The target is the phenol hydroxylase P0 protein from bacteria.

Target sequence: MNMQTTAPARFVKYVRVRSEPDARFVEFDFAINDPSLFVELIMPKDCFDVFCRRNEVVYMTEEQAEKNDEEAAKWRYGTEAELR

Starting antibody Fv, with VH and VL each numbered sequentially: VH: EVQLVESGPALVKPTQTLTLTCSFSGFSLSTSDLKISWIRQPPGKALEWLALISLDENSNYITYSSSLKTRLTISKDTSKSQVVLTMTNMDPVDTATYYCARLAVDYYYTIRWFDLWGRGTLVTVSS VL: QPVLTQPPSASGTPGQRVTISCSGSSSNIGRRSRSWYQQVPGTAPKLLIYGNNKRPSGVPDRFSGSKSATSASLAISGLQSEDEADYYCAASPSSRRARTVFGGGTKLTVL

A model of the two together, with the target as the first chain:
Amino acid sequence: MNMQTTAPARFVKYVRVRSEPDARFVEFDFAINDPSLFVELIMPKDCFDVFCRRNEVVYMTEEQAEKNDEEAAKWRYGTEAELR
Amino acid sequence: EVQLVESGPALVKPTQTLTLTCSFSGFSLSTSDLKISWIRQPPGKALEWLALISLDENSNYITYSSSLKTRLTISKDTSKSQVVLTMTNMDPVDTATYYCARLAVDYYYTIRWFDLWGRGTLVTVSS
Amino acid sequence: QPVLTQPPSASGTPGQRVTISCSGSSSNIGRRSRSWYQQVPGTAPKLLIYGNNKRPSGVPDRFSGSKSATSASLAISGLQSEDEADYYCAASPSSRRARTVFGGGTKLTVL
Repeated sequence: MNMQTTAPARFVKYVRVRSEPDARFVEFDFAINDPSLFVELIMPKDCFDVFCRRNEVVYMTEEQAEKNDEEAAKWRYGTEAELR
Repeated sequence: EVQLVESGPALVKPTQTLTLTCSFSGFSLSTSDLKISWIRQPPGKALEWLALISLDENSNYITYSSSLKTRLTISKDTSKSQVVLTMTNMDPVDTATYYCARLAVDYYYTIRWFDLWGRGTLVTVSS
Repeated sequence: QPVLTQPPSASGTPGQRVTISCSGSSSNIGRRSRSWYQQVPGTAPKLLIYGNNKRPSGVPDRFSGSKSATSASLAISGLQSEDEADYYCAASPSSRRARTVFGGGTKLTVL
């Protein structure tokens, strides 16, 4: 039997930190492949460092973060919210 | 050597449009998310941030000062290593030294700072 | 409209420690990290401190920064005559659009 292994599909894991640099707990958004489909997480700094290293995270760009913030405003204020 | 150099007219008449160019050199565009801002300072007064543009060729990220956004346009030409600011309807109160500056970002710590500044160019708006 | 407020002036004698405050007008701008810039008259601003308390290479360790809640401070110990300059704080407000707000500046006089 001749079996070939292929490299697993890559998942791009996104992080956007929301907490201040000096906070004891890091609050962040985490998403896999689609930065708009994120969950909110919180963990101690040391755990966050390990989490980022193990997951080989990519930080959300400012453009991605701004788009997510605009979508969040629509859910809070409806589809006609002004973000200006 | 890494540097930013501002260029443009020293004198502009009221109502005219100002065009400033920031020429950048000595840093690689392939290795980091680089951004350029324009910042001005009227004589004897405080620094005022005007606009920001990403140098990433795949990004259209641009941000303007909310109070001046209707008068400002920022653009880039990465093949010429230039960022251009245009400001319409100039007035004597717009007399200032105009700086371009490089914005550094640390996404892990969520911090931003200007790590490199041009020497500035004085623009006088007078009849 | 987010604002960073600095005292318009500060002074000290050589060898003293001087602090310059930078307070945010709201919790949004006030919680953001500060950067600090020195501007010797007639020259461009120069980075002194970023991320509230981080010092870039080439900046003497007598410059330090701190932040508590919505207020931040730049401290200059062992004051020297070449420290006479204008000092600006800056922060990027928490907003849907990335931008920078500068404080009004503090003129430091060394007596």

All structures and binding outcomes here are computed predictions, and none has been tested by experiment.

Design 1 makes VH Y61F in CDR-H2. The starting antibody has no reliable pose, so no contacts can be assigned to the tyrosine. The mutation is predicted to strengthen binding, and this design becomes the current lead. F61 rests against target E62, E63 and E66, probably using the aliphatic parts of these helical glutamates. The contacts do not show why losing the hydroxyl helps.

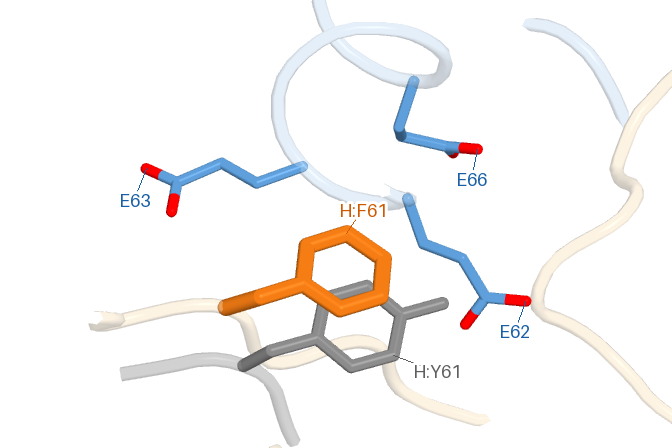
VH Y61F beside target E62, E63 and E66, with the old side chain gray, the new one orange and target residues blue. Throughout, dashed lines are the polar contacts of just the one model drawn; the text follows the consensus of the predictions, so the two can differ.

Design 2 adds VL P93D to the current lead, at a CDR-L3 proline with no consistent target contact. Predicted affinity is lower, and the complex cannot be placed with confidence. The proline may help by restraining the loop.

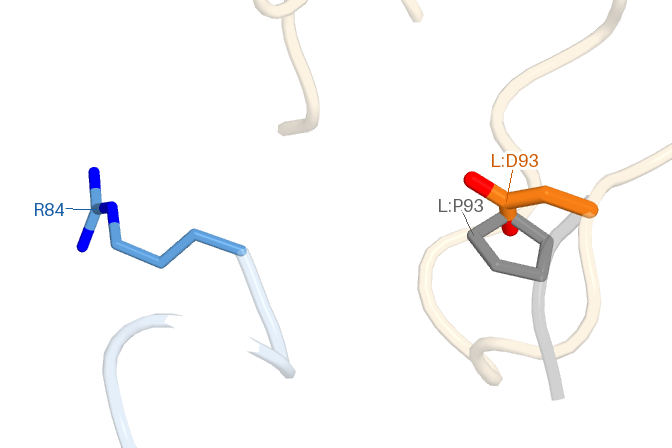
VL P93D, shown with target R84.

Design 3 tests VL S95R, at another CDR-L3 position without a stable contact. This variant is less likely to bind, by the model, and has no dependable pose. A long cationic side chain may be hard to accommodate in a loop already holding several arginines.

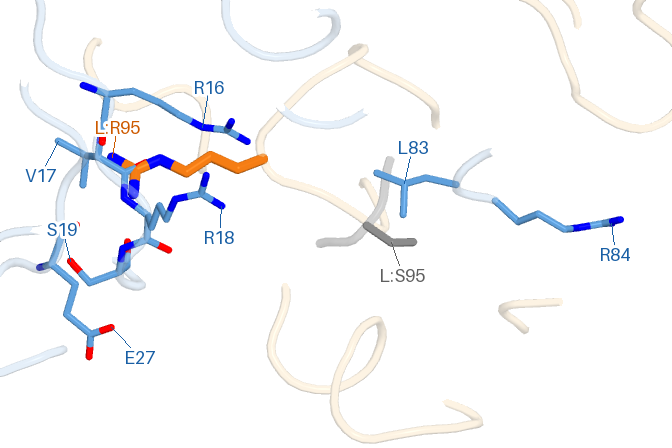
VL S95R overlaid on the earlier pose, with target R16 to S19, E27, L83 and R84.

In design 4, VL S33H replaces a CDR-L1 serine that only grazes target E20. The mutation is predicted to be deleterious, leaving the binding mode uncertain. There may be too little room for a ring this close to the target loop.

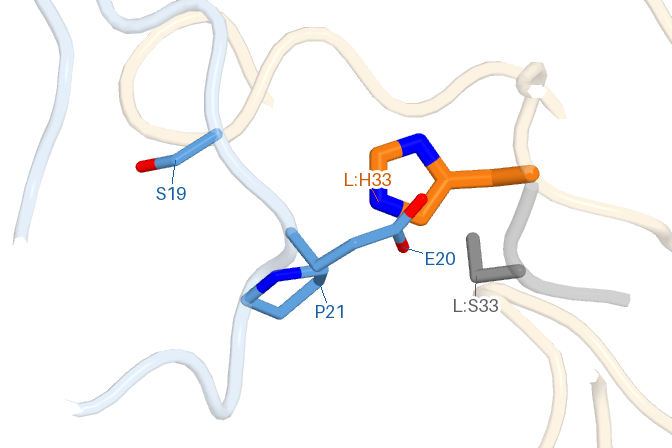
VL S33H near target S19, E20 and P21.

Design 5 introduces VH T110N in CDR-H3, where threonine lies against target V17 and hydrogen-bonds to the backbone of S19. Predicted affinity is much higher, and the mutation joins Y61F in the current lead. N110 keeps both interactions and also bonds to the backbone of target R18. VL S33 now packs against target P21, and VL R97 bonds to the V17 backbone. The salt bridge from VH K35 to target E62 is lost, as is the bond from VL R96 to the target E82 backbone. The amide, able to both donate and accept hydrogen bonds, probably matches the exposed main chain better than a hydroxyl does.

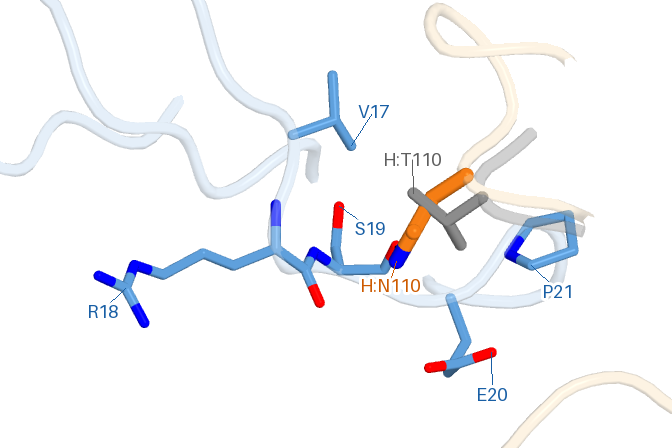
VH T110N along target V17 to P21.

Design 6 makes VH Y107D, at a CDR-H3 tyrosine that contacts target Y59 and E62. By the model it is more likely to bind, and it becomes the current lead. D107 still touches Y59 but places a like charge near E62. VL R97 exchanges its bonds to the target V17 and R18 backbone for a salt bridge with E62 and packing against A65, while VH Y108 loses contact with Y59. The aspartate may help position R97, whose charge could offset the repulsion between the acids.

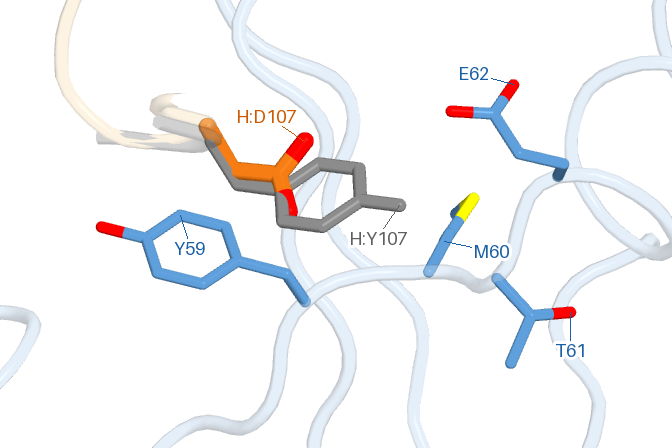
VH Y107D beside target Y59, M60, T61 and E62.

Design 7 tests VH Y108W. This CDR-H3 tyrosine packs against target F48 and D49 and hydrogen-bonds to D49. The mutation is predicted to weaken binding greatly and is dropped. Tryptophan contacts target F48, C52 and Y59 but leaves D49, suggesting that a larger aromatic surface cannot replace the hydrogen bond.

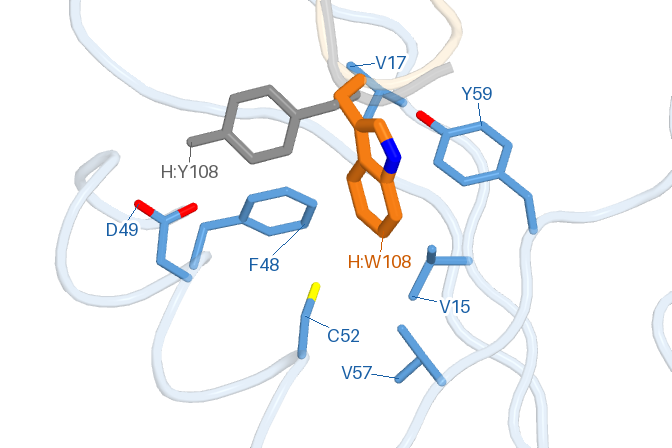
VH Y108W among target residues including F48, D49, C52 and Y59.

Design 8 applies VH F61Y, reversing the earlier mutation where phenylalanine sits against target E62, E63 and E66. The change is predicted to be neutral, and the current lead keeps F61. Tyrosine preserves the packing and adds a hydrogen bond to E66. VL A98 gains contact with target E62, while VL R97 loses A65. The ring appears to be what matters in this background, so the earlier advantage of phenylalanine may depend on the rest of the interface.

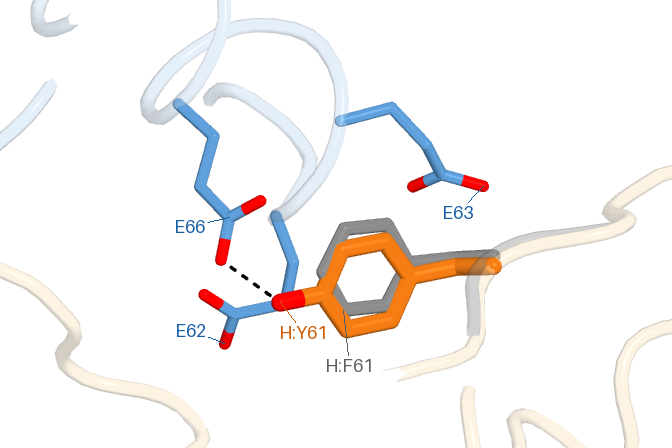
VH F61Y against target E62, E63 and E66.

Design 9 makes the reversion VH N110T, removing the asparagine that contacts target V17 and bonds to the R18 and S19 backbone. Predicted affinity falls sharply, and no reliable pose remains. This supports the inference that the amide anchors CDR-H3, now with D107 present as well.

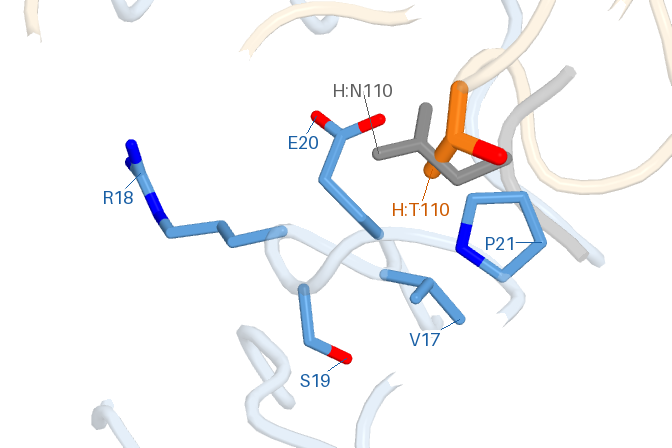
VH N110T next to target V17 to P21.

In design 10, VH D107T replaces the aspartate lying against target Y59 and close to E62. The variant is far less likely to bind, by the model. Threonine only brushes target V17 and Y59, and VH N110 loses its packing on V17. VH K35 regains its salt bridge to target E62, but VL R97 loses its own. Like the original tyrosine, this neutral residue leaves R97 unpaired with E62, so the aspartate's organizing role probably outweighs its repulsion.

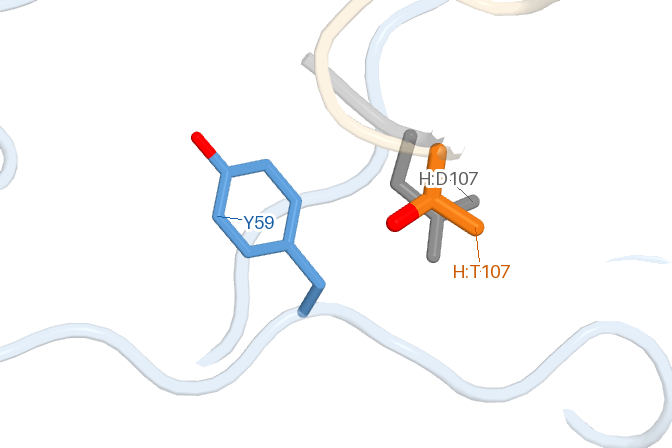
VH D107T beside target Y59.

Design 11 carries VH Y108F, removing the hydroxyl from the tyrosine that contacts target F48 and bonds to D49. The mutation is predicted to be strongly deleterious. Phenylalanine packs against target F48 and Y59 but no longer engages D49. Together with the tryptophan result, this points to the hydroxyl's bond to D49 as the important feature.

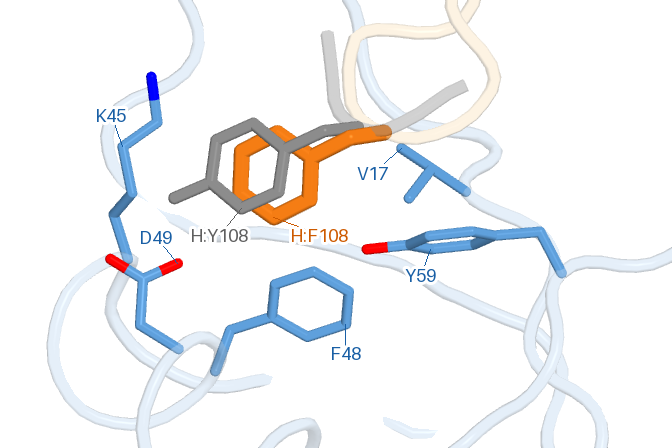
VH Y108F with target V17, K45, F48, D49 and Y59.

Design 12 tests VH N110Y, again at the asparagine that meets target V17 and the R18 and S19 backbone. It is predicted to weaken binding severely, and the model finds no convincing pose. Tyrosine is probably too long and bulky to reproduce the amide's close backbone bonds.

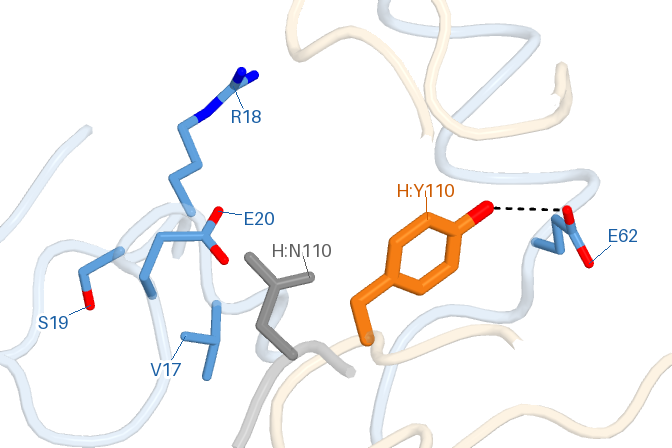
VH N110Y with target V17 to E20 and E62.

Design 13 introduces VL S33R. In the current lead, this serine makes a backbone hydrogen bond with target E20 and packs against P21. Predicted affinity is much lower, with no trustworthy pose. Although arginine could in principle pair with E20, both it and histidine seem too large for this site.

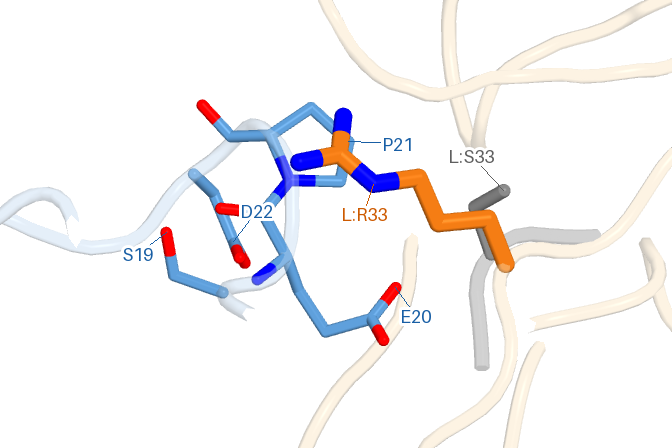
VL S33R overlaid on the earlier pose, with target S19, E20, P21 and D22.

Design 14 makes VH F61R, replacing the ring that rests on target E62, E63 and E66. The model rates it much less likely to bind. Arginine forms a salt bridge with E66 and still contacts E63, but loses E62. VL R32 gains packing on target E20, and VL R97 loses A65. An exposed salt bridge apparently does not compensate for the broad, rigid contact that either aromatic residue provides.

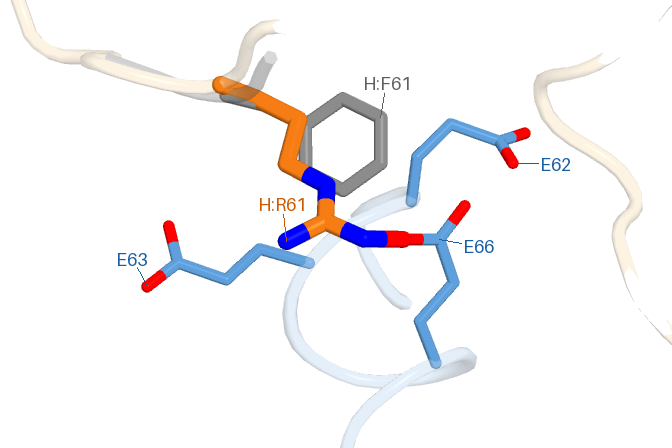
VH F61R against target E62, E63 and E66.

Design 15 tests VH N110G, removing the side chain that lies on target V17 and bonds to the R18 and S19 backbone. A large loss of affinity is predicted, and the pose is unresolved. Glycine offers no side-chain packing or hydrogen bonding and may also loosen CDR-H3.

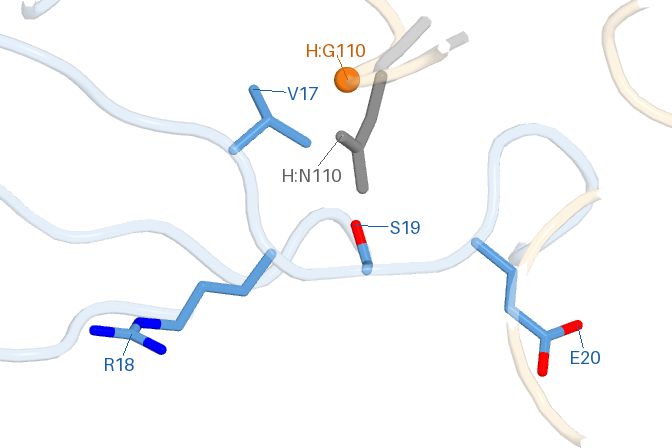
VH N110G near target V17, R18, S19 and E20.

The best design overall is design 6, which combines VH Y61F, Y107D and T110N. Its interface is modelled with confidence, and its predicted affinity is far higher than that of the starting antibody.

Final sequence: VH: EVQLVESGPALVKPTQTLTLTCSFSGFSLSTSDLKISWIRQPPGKALEWLALISLDENSNFITYSSSLKTRLTISKDTSKSQVVLTMTNMDPVDTATYYCARLAVDDYYNIRWFDLWGRGTLVTVSS VL: QPVLTQPPSASGTPGQRVTISCSGSSSNIGRRSRSWYQQVPGTAPKLLIYGNNKRPSGVPDRFSGSKSATSASLAISGLQSEDEADYYCAASPSSRRARTVFGGGTKLTVL

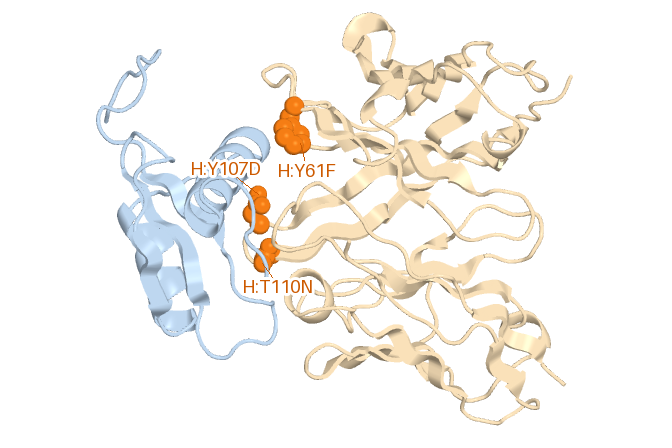
The final complex, with the target pale blue, the antibody pale orange and the side chains that differ from the start as orange spheres.

The predictions favor a binder that joins the target's V17 to P21 segment with its acidic helical surfaces. Along that segment, they favor asparagine at VH 110 to bond to the backbone and a small serine at VL 33. VH Y109 and I111 cover target P21, and VL R32 pairs with E20. At target F48 and D49, VH 108 is best as tyrosine, supplying both a ring and a hydroxyl.

On the helix bearing target E62, E63 and E66, the predictions favor phenylalanine or tyrosine at VH 61. Salt bridges come from VH R112 and VL R97 to E62 and from VL R96 to E66, although these arginines were not themselves mutated. Aspartate is preferred at VH 107 despite the neighboring acid.

The changes to avoid, by the model, are replacing VH N110 or Y108, neutralizing VH D107, enlarging VL S33, and making VL P93D or S95R. Adding arginine at VH 61 or VL 33 simply because a target glutamate is nearby is also disfavored.